# Exploring a nanobody interface with a DUF2922 protein

The target is a DUF2922 domain-containing protein from unclassified Veillonella.

Target sequence: MAASTVVKKELHLVFTDTSKEEVNIVVAFPKEGVTKTEIDTVGQLMVEKDVLRGRKDQRLTNFQHGALVTTESTVVE

Starting nanobody, numbered sequentially along the chain: QVQLVESGGGLVQAGGSLRLSCAASGSTSSILFMGWYRQAPGKQRELVAAIILGTFIHYADSVKGRFTLSRDNAKNTVYLQMNSLKPEDTAVYYCNVNGSSEYWGQGTQVTVSS

The predicted pose of the binder on its target:
Amino acid sequence: MAASTVVKKELHLVFTDTSKEEVNIVVAFPKEGVTKTEIDTVGQLMVEKDVLRGRKDQRLTNFQHGALVTTESTVVE
Amino acid sequence: QVQLVESGGGLVQAGGSLRLSCAASGSTSSILFMGWYRQAPGKQRELVAAIILGTFIHYADSVKGRFTLSRDNAKNTVYLQMNSLKPEDTAVYYCNVNGSSEYWGQGTQVTVSS
């Protein structure tokens, strides 16, 4: 396992909008050690401050959850 | 406690550029949202641009393509590069940070003459 490995880290923030559609926002990994409380706080702030919108310019109405997603790719030797 | 120091405002002709800065100090590890609002006389304060979780950058539609927000990670400082300025951009610009608590800068005047 000495071949190169590429690791991608993303935060997925899941919301609903005024049309009750799910909106999934993918954010580059924010910082090492990010906590659930920090993620939830940011999700709620994004709704509160109307930072961005879903499809057809619909406001975000609720923050559902965040997920930390890590993808590893290793060259096969 | 977070302290904010803003700088960079002033008077500029339409089409010109200005760069605002906002340096945060104190208990900065709790900052989750950092950005800029502006308020023109007689109008409500509006969000201009923000960095969220240190990596995700949002811009208001009215400034996309003209303004660029960036961060100096080592200094907890954000910069707002404002290009192609219009008289409509005239306002007091406020640095805002949020997370466990919300803090506002003192405001810096930006005036764009025609």

All structures and binding changes here are computed, reflecting how a model judges each variant's interface, and none is measured.

## 1. What does I52F/L53F/N96Q do to the starting binder?

Prediction: Binding is much stronger, and this variant becomes the reference.

In CDR2, I52 touches target V42 and M46, while F52 also reaches L45, K49 and V51. Its neighbor L53 meets target P30 and V42, and F53 adds L11, V34, E38 and I39. In CDR3, N96 only grazes target K49, whereas the longer Q96 hydrogen-bonds to it.

The pose shifts, costing contacts that include the salt bridge from binder E102 to target K49. Broader coverage of a largely hydrophobic surface probably outweighs these losses, though no single substitution can take the credit.

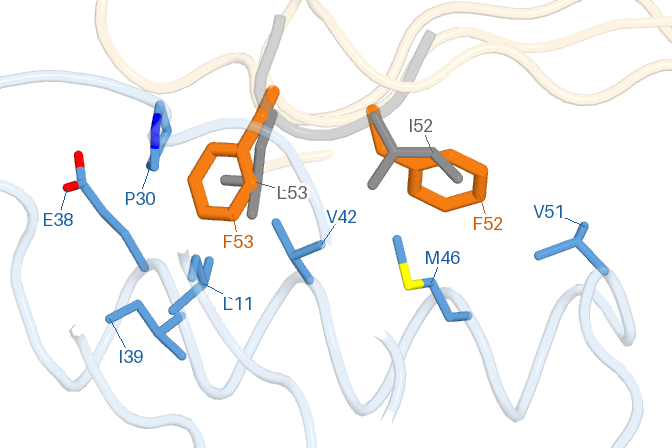
L53F and I52F are shown with old side chains in gray, new ones in orange, and target residues including P30, V42 and M46 in blue. The close-ups each come from a single predicted structure, whose polar contacts are dashed; the discussion ignores those that don't recur across predictions.

## 2. How does F52Q/F56L/H58N affect the interface?

Prediction: The modelled interface deteriorates sharply.

The model cannot place this variant reliably. In the reference, F52 covers the target helix around M46, F56 lies against target V27, M46 and L52, and H58 hydrogen-bonds to the backbone of target V51. Replacing all these CDR2 rings with smaller or more polar groups plausibly removes too much packing.

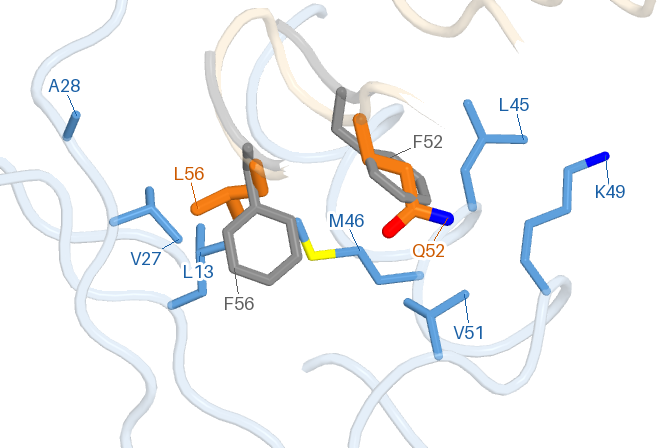
F52Q and F56L are overlaid on the earlier pose, near target V27, M46 and V51.

## 3. What happens with N98D in CDR3?

Prediction: The substitution is predicted to boost binding, and the reference now includes it.

N98 rests against target L45. D98 keeps that contact and adds packing and a salt bridge with target K49. Aspartate is nearly the same shape as asparagine, so it likely supplies a partner for the lysine's positive charge without disturbing the fit.

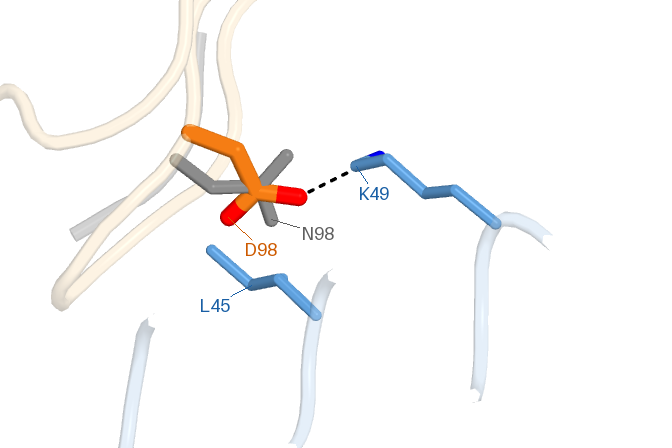
N98D is shown with target L45 and K49.

## 4. How does the binder respond to F33D/F53I/H58M?

Prediction: It is predicted to bind far worse.

No dependable pose emerges. F33, in CDR1, normally lies against target K49, F53 fills the patch around target P30 and V34, and H58 bonds to the target backbone. Aspartate might seem a natural partner for lysine, but it gives up a ring that can support the lysine's hydrocarbon stem. The harm cannot be traced to one substitution.

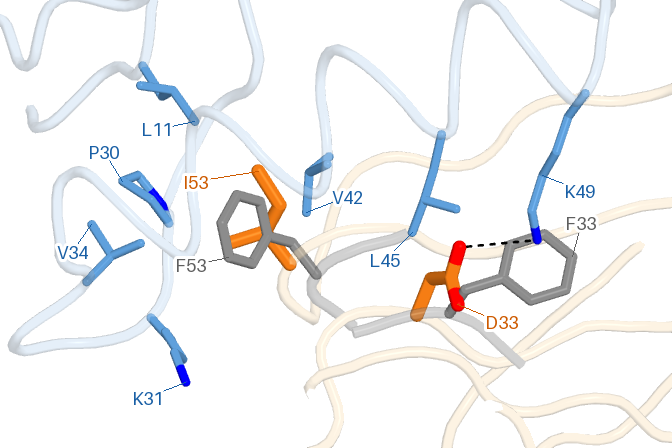
F53I and F33D appear with target residues including P30, V34 and K49.

## 5. What is the effect of F52L/H58M/Q96E?

Prediction: The predicted effect is negative, so the reference stays.

Binder L52 retains target V42 and M46 but loses L45, K49 and V51. M58 trades the histidine's backbone hydrogen bond for packing on target L52 as well as V51. E96 turns a hydrogen bond with target K49 into a salt bridge, and binder E102 forms another. The extra charge pairing apparently cannot make up for what is lost.

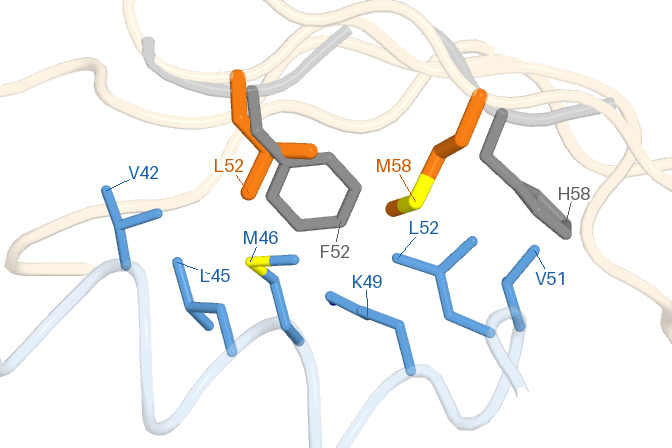
F52L and H58M are drawn with target residues including M46, V51 and L52.

## 6. What does H58Q do on its own?

Prediction: The modelled interface improves, making this the new reference.

H58 packs against target V51 and hydrogen-bonds to its backbone. Q58 lacks that bond but touches both V51 and L52 on the target. Binder framework residue L47 now meets target K49 and V51, and F56 reaches target I25, while T55 eases away from target A28. The flexible glutamine may let the surrounding nonpolar surfaces settle together.

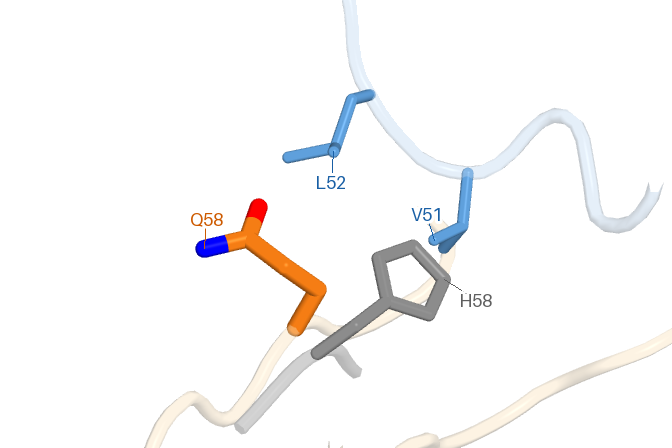
H58Q is shown beside target V51 and L52.

## 7. How does F52L fare alone?

Prediction: Binding is weaker than for the reference.

Leucine holds on to target V42, M46 and V51 but falls short of L45 and K49. Binder L47 also loses target K49. Since both side chains are hydrophobic, the difference probably lies in the phenyl ring's size and flat shape, which let it span more of the helix.

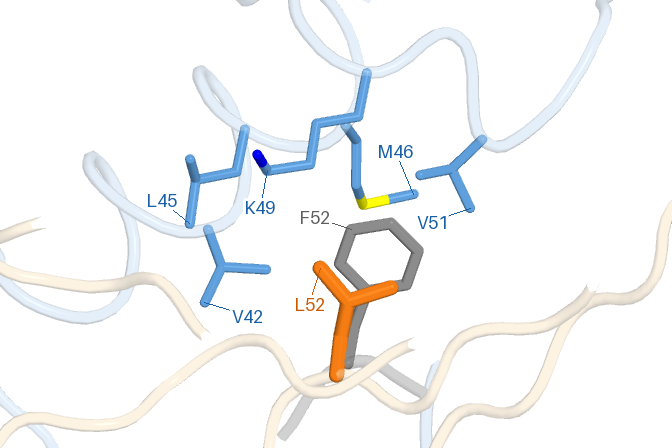
F52L is shown with target V42, L45, M46, K49 and V51.

## 8. What follows from F56P in CDR2?

Prediction: The predicted effect is strongly negative.

F56 links target strand residues I25 and V27 with M46 and L52. With proline, the binding position becomes uncertain. Proline has little reach and restricts the backbone, so lost packing, a distorted loop or both could be responsible.

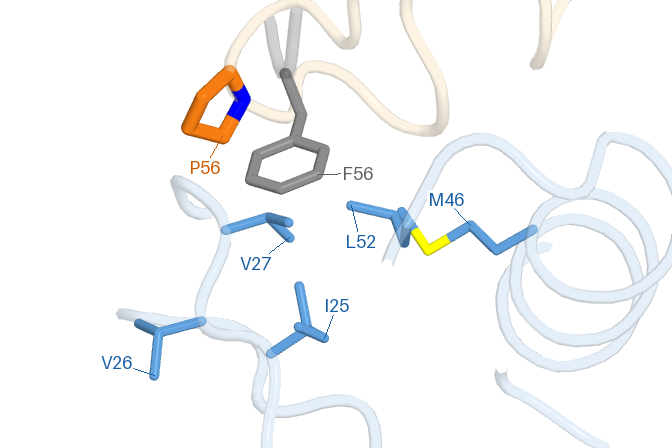
F56P is superimposed on the earlier pose, near target I25, V27, M46 and L52.

## 9. Where does L32E/F33Y/F52L lead?

Prediction: This combination is predicted to diminish binding greatly.

The model finds no convincing arrangement for the complex. L32, in CDR1, ordinarily touches target E38, T41 and V42, so glutamate there could be repelled by E38. Y33 adds a hydroxyl to the ring beside target K49. F52L alone costs less, suggesting that one or both CDR1 substitutions add to the damage.

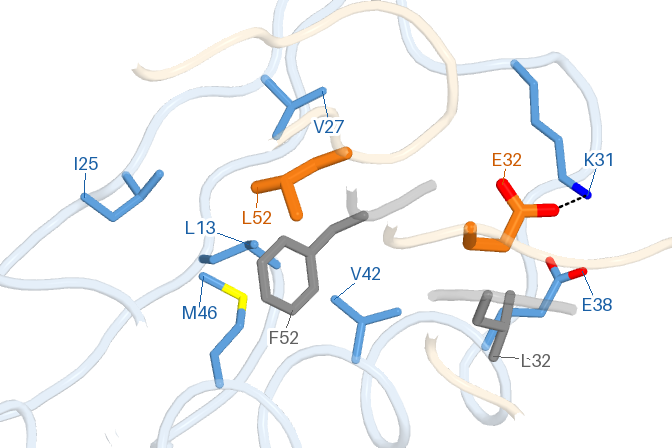
F52L and L32E appear with target residues including E38, V42 and M46.

## 10. What comes of F33W/F53Y/D98E?

Prediction: Binding is far weaker.

All the substitutions keep their chemical class but add bulk, and the resulting pose is unreliable. In the reference, F33 and D98 both contact target K49, with D98 also close to the like-charged target E48, while F53 sits among mostly nonpolar residues. Crowding is a possible cause, but its source is unresolved.

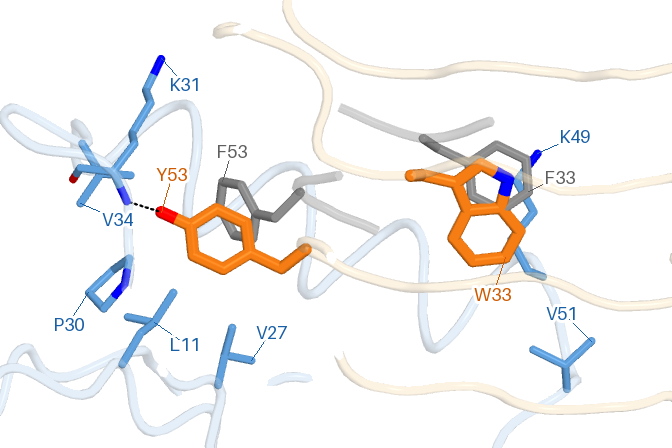
F53Y and F33W are drawn with target residues including P30, V34 and K49.

## 11. How does F53P change the picture?

Prediction: The variant is predicted to bind much worse.

F53 contacts target L11, P30, V34, I39 and V42, and with proline the model no longer settles on a pose. The small ring is unlikely to cover that patch and may also bend CDR2, moving the neighboring F52.

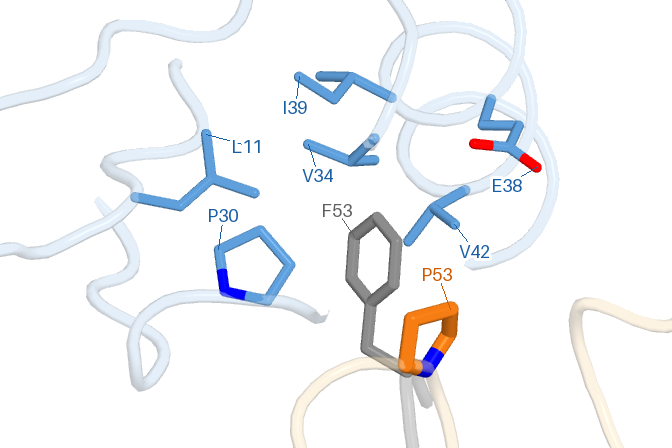
F53P is shown with target residues including L11, P30, V34 and V42.

## 12. What does F33L do in CDR1?

Prediction: The modelled interface deteriorates markedly.

Locally, little looks amiss: L33 keeps the contact with target K49 and adds L45. However, binder L47 and F52 stop packing against K49, and Q96 loses its hydrogen bond to it. This suggests that the F33 ring holds the lysine where other binder residues can reach it.

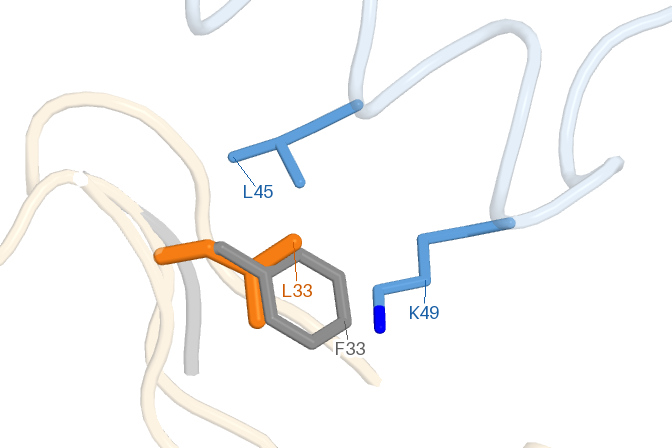
F33L is shown next to target L45 and K49.

## 13. What is the result of F52S?

Prediction: The substitution is predicted to diminish binding severely.

Where F52 spreads over target V42, L45, M46, K49 and V51, serine merely brushes V42 and M46. Small and polar, it probably leaves this hydrophobic surface poorly covered. Taken with F52L, it gives a clear predicted order: phenylalanine, then leucine, then serine.

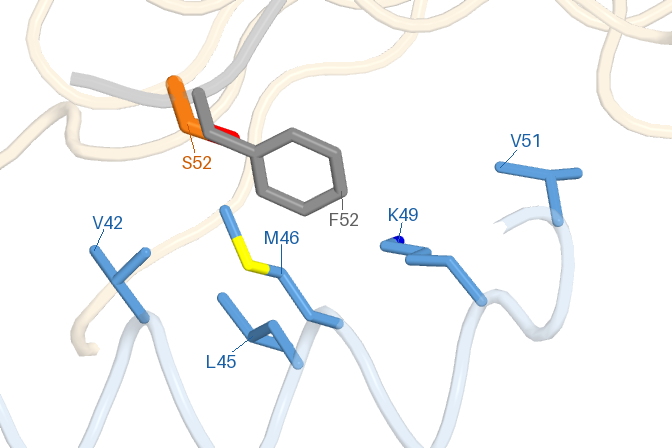
F52S appears with target V42, L45, M46, K49 and V51.

## 14. How does T55S in CDR2 compare?

Prediction: Binding is essentially unchanged, and the reference keeps T55.

Threonine and serine both make only glancing contact with target A28. The methyl group that distinguishes them seems to contribute little at this edge of the interface.

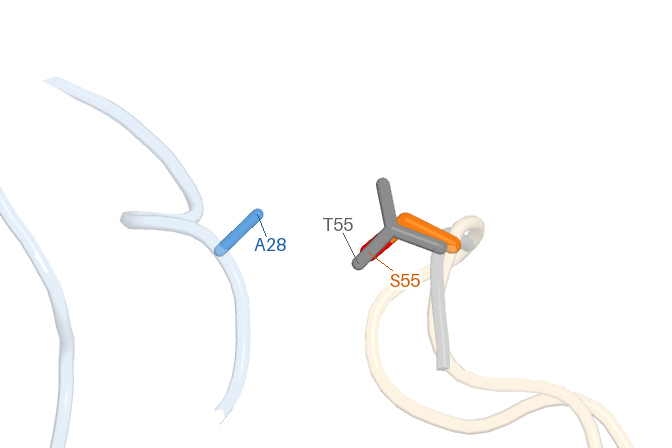
T55S is shown beside target A28.

## 15. What happens with F52M/F53L/F56M?

Prediction: The predicted effect is large and negative.

Each CDR2 phenylalanine gives way to a nonaromatic hydrophobic residue. M52 keeps only target M46 and V51, L53 touches just E38 and V42, and M56 retains V27 and M46 while losing I25 and L52. Hydrophobicity alone appears insufficient, since these side chains cover much less of the target than the rings do.

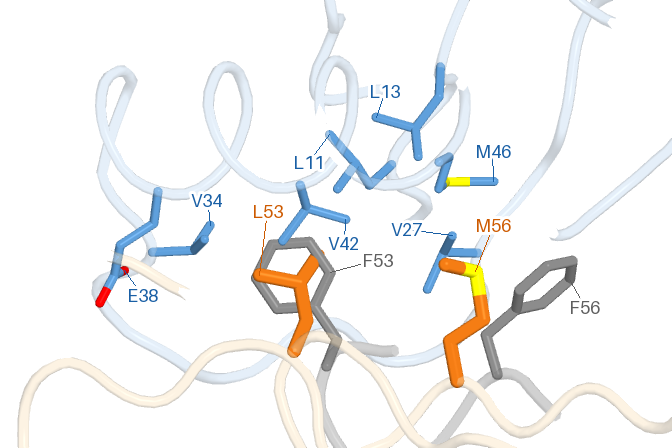
F53L and F56M are drawn with target residues including V27, E38, V42 and M46.

## 16. What does F53Y/T55S/F56I bring?

Prediction: This variant is predicted to bind worse.

Y53 hydrogen-bonds to the backbone of target K31 and gains V27, but leaves L11 and I39. I56 loses target L52, S55 skims target V27, and binder F52 slips off target V42. With T55S about neutral alone, the other substitutions are the likelier causes, and the new hydrogen bond does not seem to repay the lost packing.

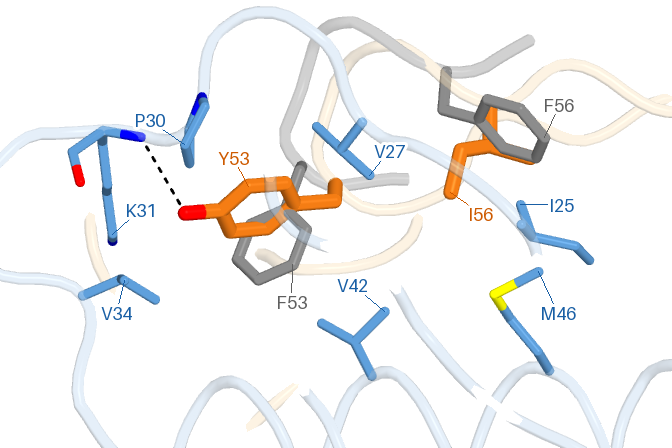
F53Y and F56I appear with target residues including V27, P30, K31 and M46.

## 17. How does G99R in CDR3 affect binding?

Prediction: The modelled interface deteriorates.

G99 hardly reaches target T41 and L45. Arginine packs against L45, hydrogen-bonds to target Q44 and forms a salt bridge with target E48. Yet binder D98 loses its salt bridge to target K49, L47 loses K49 too, and F53 loses target V34. The new peripheral contacts seem to come at the expense of more valuable ones.

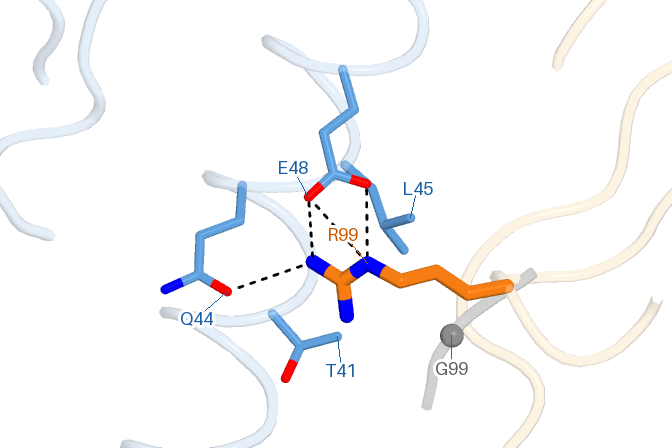
G99R is shown near target Q44, L45 and E48, with the old binder overlaid on the new pose.

## 18. What is the outcome of F52I/F53L/Q58H?

Prediction: Binding is much weaker, so the reference stands.

These substitutions restore the starting CDR2 while keeping Q96 and D98. I52 reaches only target V42 and M46, L53 only V42, and H58 only V51. Binder F56 also loses target I25. The CDR3 substitutions appear unable to compensate for the reduced CDR2 packing.

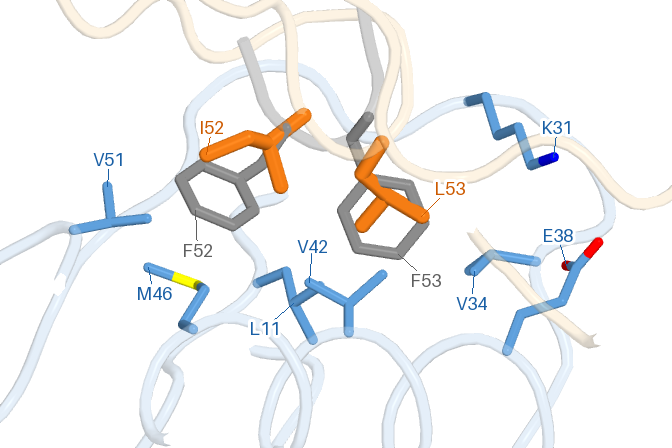
F53L and F52I are drawn with target residues including V42, M46 and V51.

## What this target asks of a binder

The best design is variant 6, carrying I52F/L53F/H58Q/N96Q/N98D. It has a confidently modelled interface and is predicted to bind far better than the starting nanobody.

Its sequence: QVQLVESGGGLVQAGGSLRLSCAASGSTSSILFMGWYRQAPGKQRELVAAIFFGTFIQYADSVKGRFTLSRDNAKNTVYLQMNSLKPEDTAVYYCQVDGSSEYWGQGTQVTVSS

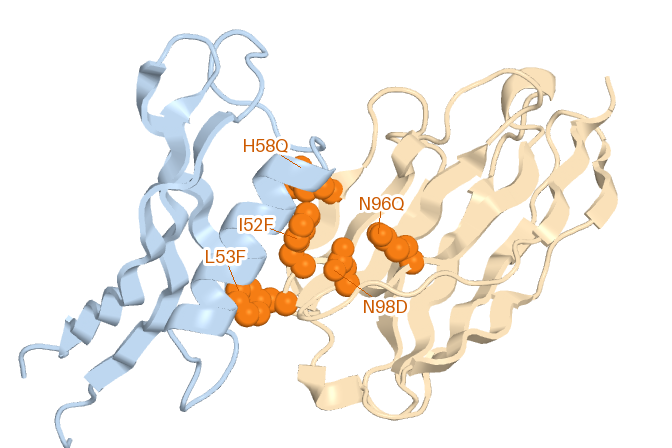
The final complex has the target in pale blue, the binder in pale orange, and side chains that differ from the start as orange spheres.

The predictions favor phenylalanines at binder positions 52, 53 and 56. F52 spans the target helix around V42 and M46, F53 fills the patch around L11, P30 and I39, and F56 joins I25 and V27 to M46 and L52. The evidence is clearest at 52, since 53 and 56 are changed alone only to proline. Nearby, glutamine is preferred to histidine at binder position 58, against target V51 and L52.

The other anchor is target K49. Here the predictions favor a phenyl ring at binder position 33 and aspartate at 98, accompanied by a hydrogen bond from Q96 and packing from L47. Binder L32 adds contact with the target helix, while position 55 accepts threonine or serine.

The predictions argue against shrinking the phenylalanines, putting proline at 53 or 56, and adding polar contacts, as R99 does, at the cost of the hydrophobic packing or the grip on target K49.